Designing an antibody Fv against a PepSY domain-containing protein

The target is a PepSY domain-containing protein from Enterococcaceae, possibly a single domain of it. Its binding site combines a valine-rich strand surface with an adjoining, largely polar loop.

Target sequence: MNEPLAKEDISFDLNGNIPKLYIKGQEAGVVSMTNHYVTSHIWGEGTNAITFVYLTNDDPKQKVLSIDRITGEVMNQ

Starting Fv: VH: EVQLVQSGPELKKPGASVKVSCKASGYTFTEGFLNWVRQAPGQGLEWMGWINTNTGKTTYADDFKGRFVFSLDTSVSTAYLQISSLKAEDTAVYYCERIPFPNNWGQGTLVTVSS VL: DIQVTQSPSSLSASVGDRVTITCITSTDIKFALNWYQQKPGKVPKLLISGASFLQPGVPSRFSGSGSGTDFTLTISSLQPEDVATYYCLQAESYPFTFGQGTKVEIK

The two are predicted to dock like this:
Amino acid sequence: MNEPLAKEDISFDLNGNIPKLYIKGQEAGVVSMTNHYVTSHIWGEGTNAITFVYLTNDDPKQKVLSIDRITGEVMNQ
Amino acid sequence: EVQLVQSGPELKKPGASVKVSCKASGYTFTEGFLNWVRQAPGQGLEWMGWINTNTGKTTYADDFKGRFVFSLDTSVSTAYLQISSLKAEDTAVYYCERIPFPNNWGQGTLVTVSS
Amino acid sequence: DIQVTQSPSSLSASVGDRVTITCITSTDIKFALNWYQQKPGKVPKLLISGASFLQPGVPSRFSGSGSGTDFTLTISSLQPEDVATYYCLQAESYPFTFGQGTKVEIK
């Protein structure tokens, strides 16, 4: 059974040409990355979420991780 | 340049064994996984399983648990597929595939099993 | 095991046509779907991983979309060199499973 990842288990770096994702300090293989941004307005909160499809050094199953970039919370895994 | 070079075609009788090799070059062999994929003549692709080239850990699809064994010799950057107790239905092209990145395929090895 | 059903099994189209191939999975696989191309007499080639990520060197006329159980490979303008059998693979859970393939031909 995989234990859920906590916010502090995750970091990522989008400054280069290729996104980098780290899971518990280890670089993960990023298969795809999508950033969903909806600006805030007076009648609703916006959204800024990043979703990674990734795999790890020990498991090539393609896994999903979604993070709320505003709050830092893990939204989906 | 990443290359996966497989051993040549094999003609075998039922009950024999075969060992297909997949030699890697152009990348660090002990990083990543090698998938093994089967394609019977005129048929689609069938995932057999993978081997982790760092740890040697394997995973097999159910149909390939038993007679099919993945192994490594890291000193020569080579992976192996061994098939024992060959049956006519084992006749196929067997591919090794490097995953995840960069992705690359061996040229395939035809194994023909006939009496 | 996750069933992966491709449609159509085969198709014939003209150069320049938009071609759409679909894969439907028996369970939610999120985005864990790859697309492969196998030209006649050649080895398979990965086109798209993670439902939509185009592999380096793959022409931009290829695109992938979908999530969950319904996935699509699109060739926006079919070219003669695109004659091939296309396969999807679910990589969400073991065993990884291929679709049965879609053969694309030119009229």

Binder residues are marked HC (heavy chain) or LC (light chain), and unmarked residues belong to the target. Numbering is sequential along each chain. Every structure and outcome here reflects a computed view of the interface, and none is a laboratory measurement.

At the start, HC F33, HC W50, HC I99 and LC F96 gather around P60 in the target loop, while LC N34, LC G50 and LC A91 hydrogen bond to Q62. CDR-H3, CDR-L1 and CDR-L2 cover the strands. Each design is made from and compared with the parent sequence, meaning the best one so far.

1. HC P100L, LC K30M and LC E92Y together improve predicted binding. The proline rested against L55, whereas the leucine meets V31. The methionine keeps the lysine's contact with V64 without its charge, which may suit this nonpolar surface. LC 92 only grazes K61 and Q62, before and after. No single change can take the credit, and all three enter the parent sequence.

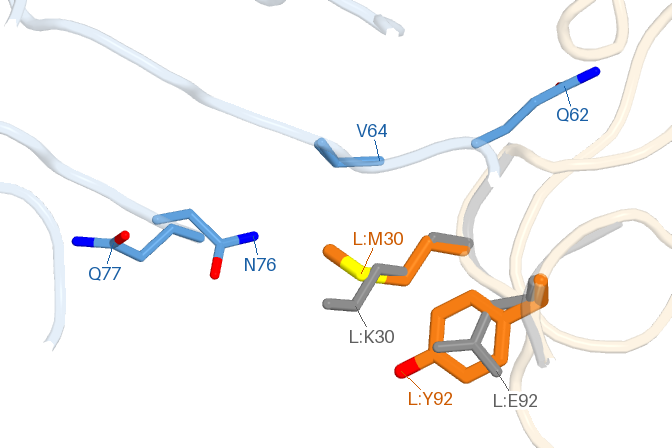
LC K30M and LC E92Y near Q62, V64, N76 and Q77, with old side chains gray, new ones orange and target residues blue. These views use one predicted model apiece and draw its polar contacts as dashes; only those that persist from model to model count as bonds in the text.

2. LC A91G with LC Y92L is strongly disfavored by the calculation. The alanine lies against Q62, and their backbones share a hydrogen bond. Glycine removes the methyl group and may loosen CDR-L3, but the variant cannot be placed reliably on the target, so the cause is uncertain. The parent sequence stays.

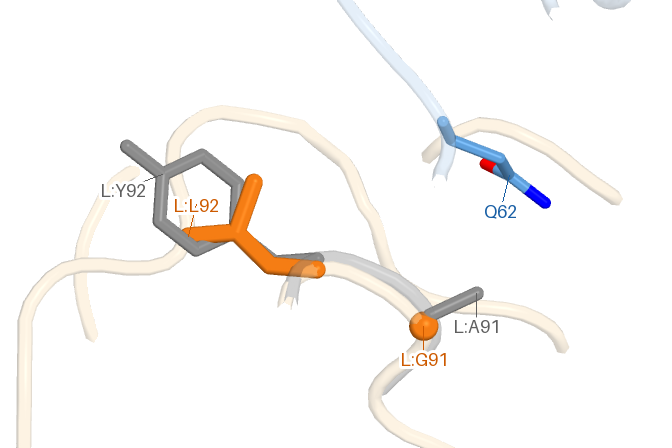
LC A91G and LC Y92L beside Q62, laid onto the parent's pose.

3. LC F31L is predicted to stabilize the complex. Both side chains reach from CDR-L1 to V53 and V64, so the contacts alone do not explain the gain. A smaller, branched hydrophobic group may simply fit these valines better than a flat ring does. The change is carried forward.

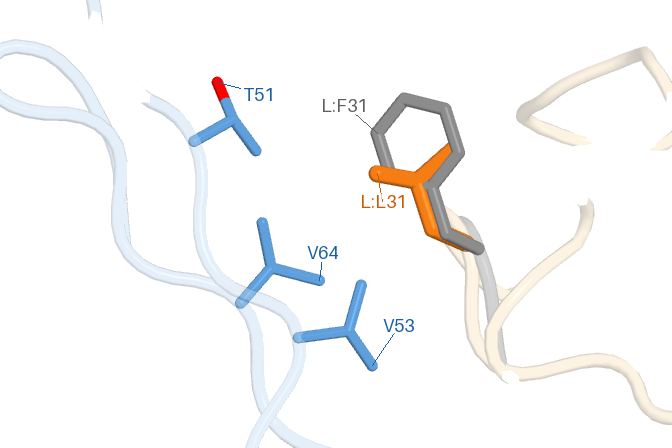
LC F31L with T51, V53 and V64.

4. With HC F33M, LC G50R and LC A91G, predicted binding is greatly reduced. In the parent, the phenylalanine covers the loop from N57 to P60, LC G50 skims V31, S32, V53 and Q62, and LC A91 holds Q62. No dependable pose emerges for the variant. Losing the ring, crowding by arginine or loosening by glycine could each contribute, and none is kept.

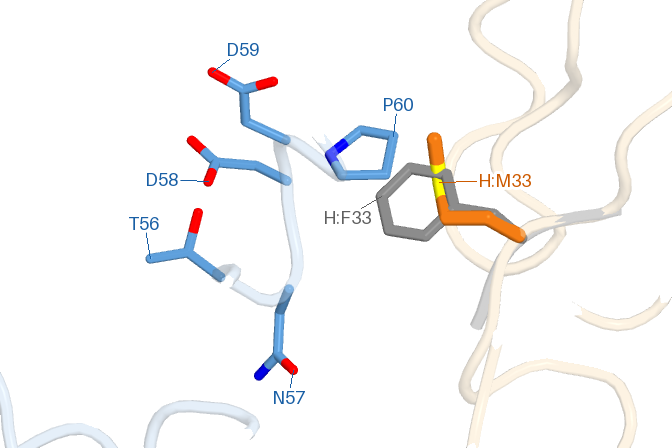
HC F33M by the loop from T56 to P60, superimposed on the parent's pose.

5. HC F101R leaves predicted binding about unchanged. The ring contacted G29, V30 and L55, while the arginine only brushes G29. Neighboring HC L100 leaves V31 and takes up G29 and L55, which may make up for the loss. The parent sequence retains phenylalanine.

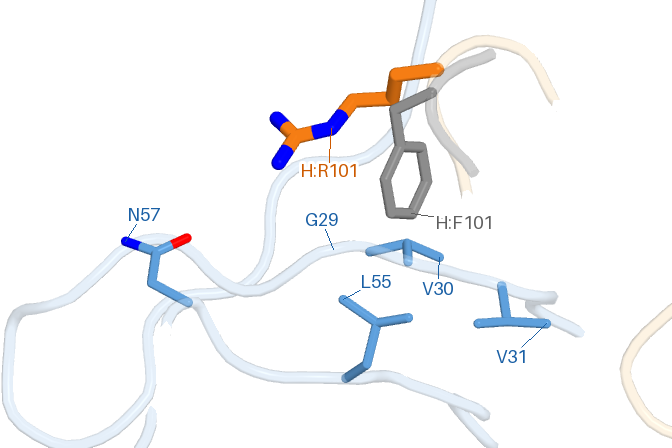
HC F101R near G29, V30, V31, L55 and N57.

6. LC L31F, LC G50Q and LC Y92Q are predicted to destabilize the complex severely. The variant has no trustworthy pose from which to read contacts. Returning phenylalanine to the position facing V53 and V64 reverses the gain of design 3, and glutamine may not fit where LC G50 lies close to the strands. The design is dropped.

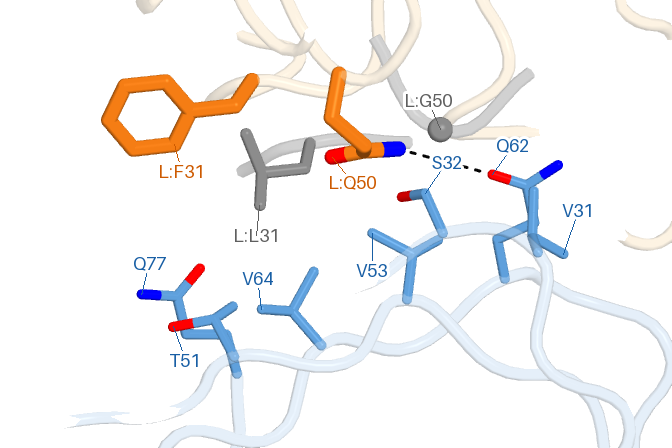
LC G50Q and LC L31F with V31, S32, T51, V53, Q62 and V64.

7. HC N52Y, LC A91E and LC Y94Q sharply reduce predicted binding. The new tyrosine touches N57 but lacks the asparagine's hydrogen bond to its backbone. The glutamine gives up the bond to D59 and the contact with K61, while HC F33 loses N57 and HC I99 loses P60. The glutamate keeps the backbone bond to Q62 and adds a further hydrogen bond there, apparently too little to offset a weaker hold on the loop. Nothing is carried forward.

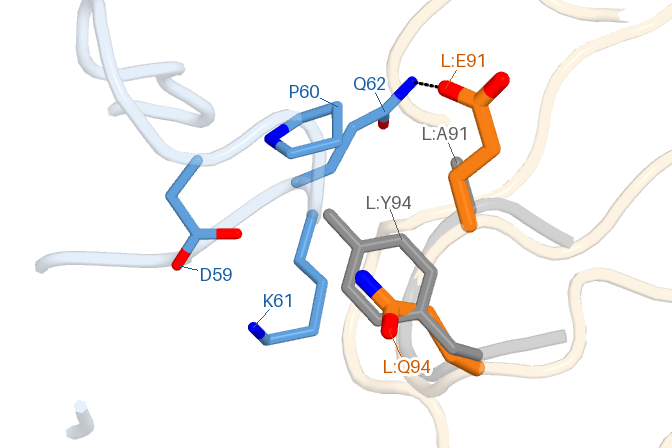
LC A91E and LC Y94Q beside D59, P60, K61 and Q62.

8. For HC W50Y with HC I99V, the calculation shows no clear preference. Both smaller side chains still sit against P60, probably because they keep their aromatic and aliphatic character. LC Y94 trades its hydrogen bond to D59 for contact with P60, HC F101 gains V31, and LC M30 gains Q77. These shifts may cancel out, and the parent sequence stands.

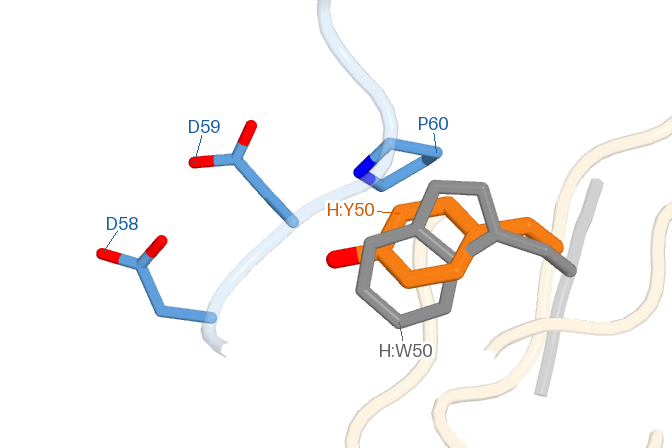
HC W50Y next to D58, D59 and P60.

9. HC F33Y with LC Y92S is disfavored by the calculation. The new tyrosine preserves the contacts from N57 to P60 and adds a hydrogen bond to the T56 backbone, while LC 92 remains at the fringe of K61 and Q62. The contacts do not account for the decline, so an extra hydrogen bond is no guarantee of a better design. Neither change is kept.

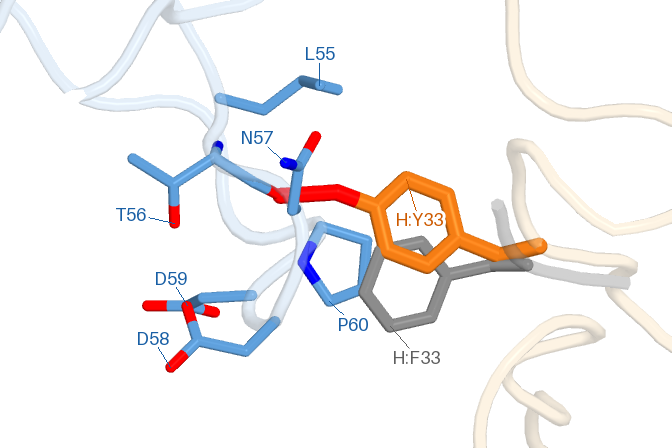
HC F33Y along the stretch from L55 to P60.

10. LC L31R is predicted to destabilize the complex greatly. Arginine still meets V53 and forms a hydrogen bond to T34, but it loses V64. Because this change comes alone, the cost belongs to this position. Placing a charge against the valines probably costs more than the new bond repays. Leucine stays.

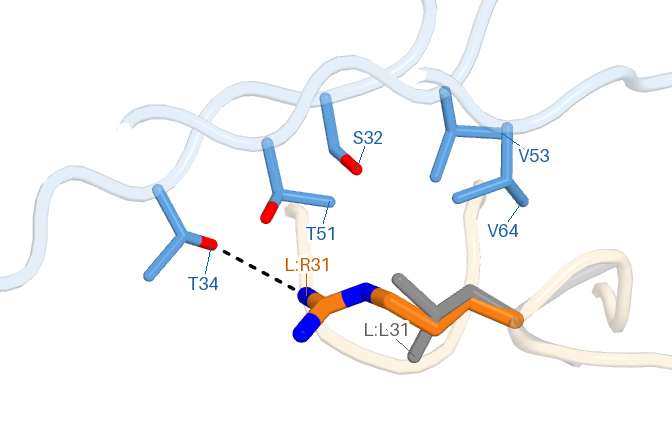
LC L31R among S32, T34, T51, V53 and V64.

11. After HC W50F, HC F101G and LC S49T, predicted binding is much reduced. HC 50 keeps P60, but glycine abandons G29, V30 and L55, and HC L100 moves from V31 to L55. In the framework, threonine replaces the serine's hydrogen bond to the V31 backbone with simple packing. Uncovering the strands is a plausible cause, though it is not isolated here. The design is set aside.

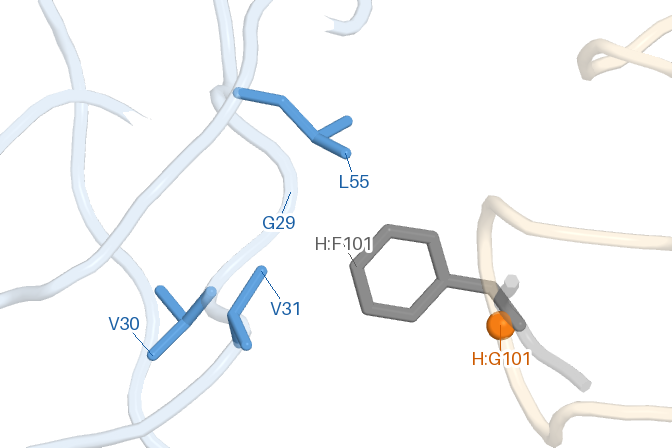
HC F101G with G29, V30, V31 and L55.

12. The combination of HC L100W, LC L31Y and LC Y92P is heavily disfavored by the calculation. Tryptophan leaves V31 and spreads over A28, G29, L55, T56 and N57, seemingly displacing HC F101, which loses G29, V30 and L55. The tyrosine at LC 31 meets T51 instead of V53 and V64, and the proline stays peripheral. New contacts thus come at the expense of established hydrophobic ones. The parent sequence remains.

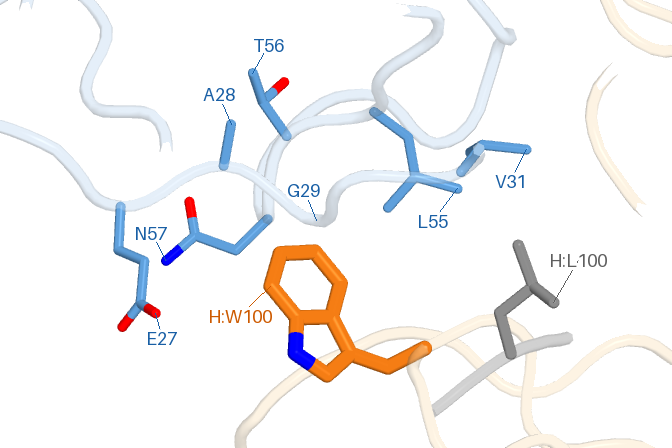
HC L100W near A28, G29, V31, L55, T56 and N57.

13. With LC L33F, LC S49T and LC Y92F, predicted binding is essentially unchanged. LC 33 and LC 92 hardly engage the target in either form. Threonine again exchanges the V31 hydrogen bond for packing, and LC M30 picks up Q77. That threonine is tolerated here points toward the HC changes as the trouble in design 11. These changes are not adopted.

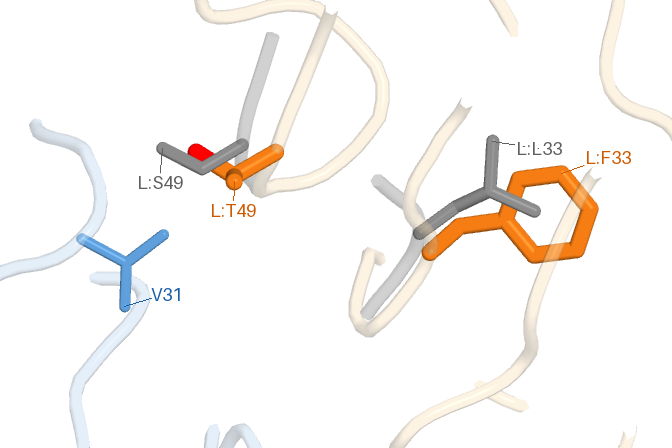
LC S49T and LC L33F shown with V31.

14. HC N52Y, LC G50V and LC A91W are predicted to be strongly destabilizing. All enlarge residues close to the target, including the asparagine bonded to N57 and the alanine bonded to Q62. Crowding around Q62 is a reasonable guess, but the variant's placement is too uncertain to confirm it. The design is discarded.

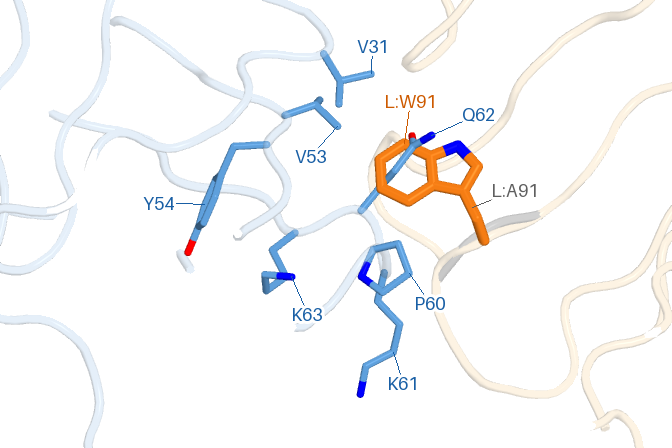
LC A91W near V31, V53, P60, K61 and Q62, overlaid on the parent's pose.

15. LC L31E with LC S52G reduces predicted binding. Where leucine sat against V53 and V64, glutamate only skims the surface. Glycine loses the serine's faint touch on T34, and LC M30 gains Q77. Although the two changes are not separated, the result agrees with design 10 in suggesting that charge suits LC 31 poorly. Neither is retained.

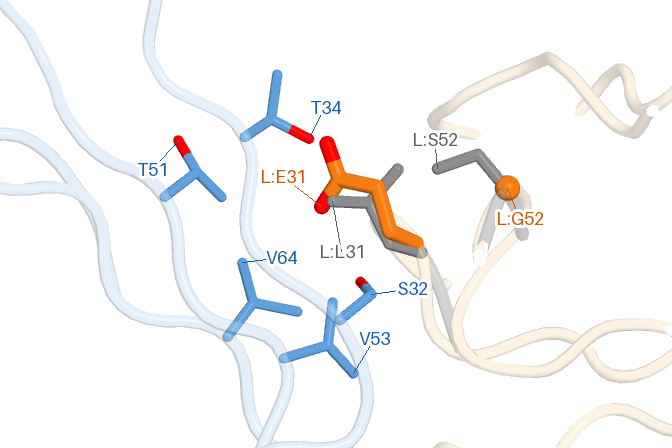
LC L31E and LC S52G beside S32, T34, T51, V53 and V64.

16. HC L100F is neither favored nor disfavored by the calculation. The ring keeps V31 and also reaches L55, while HC F101 and LC F53 gain contact with V31. This hydrophobic patch seems to accept either side chain, and the added contacts bring no clear benefit. The parent sequence keeps leucine.

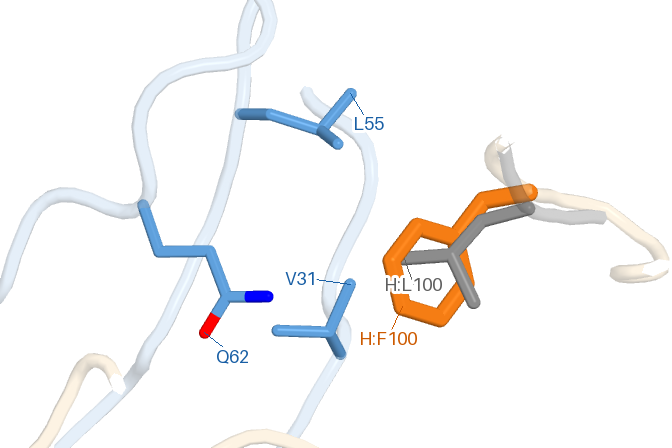
HC L100F with V31, L55 and Q62.

17. LC L33Y with LC F53R is favored by the calculation. LC 33, previously at the margin of Q62, now hydrogen bonds to it through the binder's backbone. Arginine preserves the phenylalanine's contact with S32 and adds a hydrogen bond to the V30 backbone, as a long side chain with a polar tip can. Either change or both may be responsible, and both join the parent sequence.

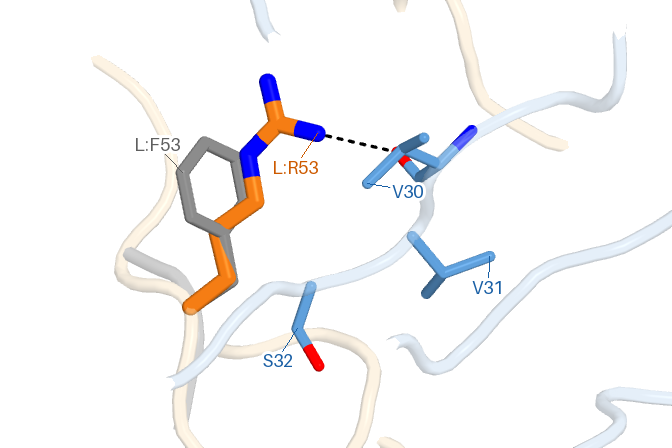
LC F53R next to V30, V31 and S32.

18. LC G50E with LC S52W leaves predicted binding greatly reduced. In the parent, the glycine's backbone hydrogen bonds to S32, and the serine lightly touches S32 and T34. Larger side chains may keep CDR-L2 from approaching the strand so closely, though there is no reliable pose to check. Both changes are dropped.

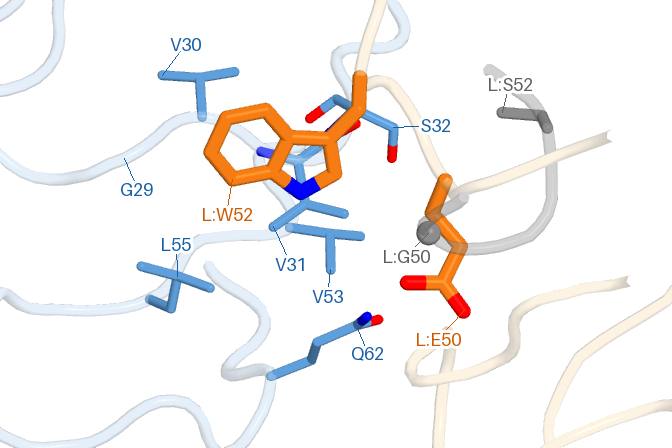
LC G50E and LC S52W near V30, V31, S32, V53 and Q62, laid onto the parent's pose.

The best sequence overall is design 17, which carries HC P100L, LC K30M, LC F31L, LC L33Y, LC F53R and LC E92Y. The calculation favors it far above the start, and its interface is predicted with moderate confidence.

Final Fv: VH: EVQLVQSGPELKKPGASVKVSCKASGYTFTEGFLNWVRQAPGQGLEWMGWINTNTGKTTYADDFKGRFVFSLDTSVSTAYLQISSLKAEDTAVYYCERILFPNNWGQGTLVTVSS VL: DIQVTQSPSSLSASVGDRVTITCITSTDIMLAYNWYQQKPGKVPKLLISGASRLQPGVPSRFSGSGSGTDFTLTISSLQPEDVATYYCLQAYSYPFTFGQGTKVEIK

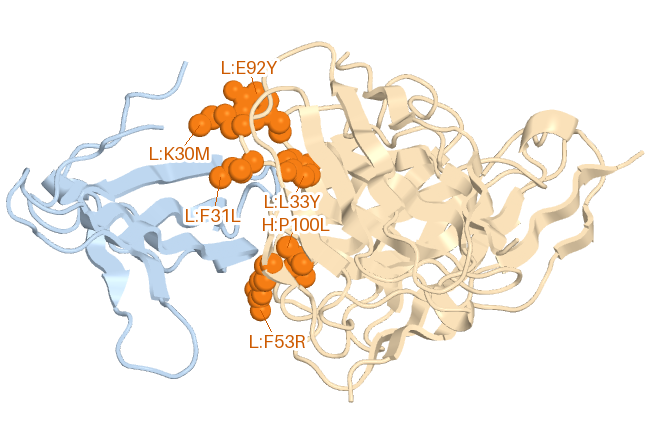
The whole final complex, with the target pale blue, the binder pale orange and side chains that differ from the start as orange spheres.

On the strands, the predictions favor hydrophobic cover. The clearest preference is leucine at LC 31, facing V53 and V64, with methionine at LC 30 alongside. Leucine or phenylalanine serves at HC 100 against V31. HC F101 covers G29 to V31 and L55, although arginine is tolerated there. LC S49, LC G50 and LC R53 add hydrogen bonds along V30 to S32.

On the loop, the favored designs place HC F33 across N57 to P60, with an aromatic residue at HC 50 and a branched aliphatic one at HC 99 against P60. In the best design, HC N52 bonds to N57, LC Y94 bonds to D59, and Q62 is held by LC N34 and the backbones of LC Y33 and LC A91.

The predictions argue against charge or an aromatic ring at LC 31, and against trading established packing for new contacts. They also favor keeping LC G50 and LC A91: every design that replaces either fares far worse, though always in company with other changes.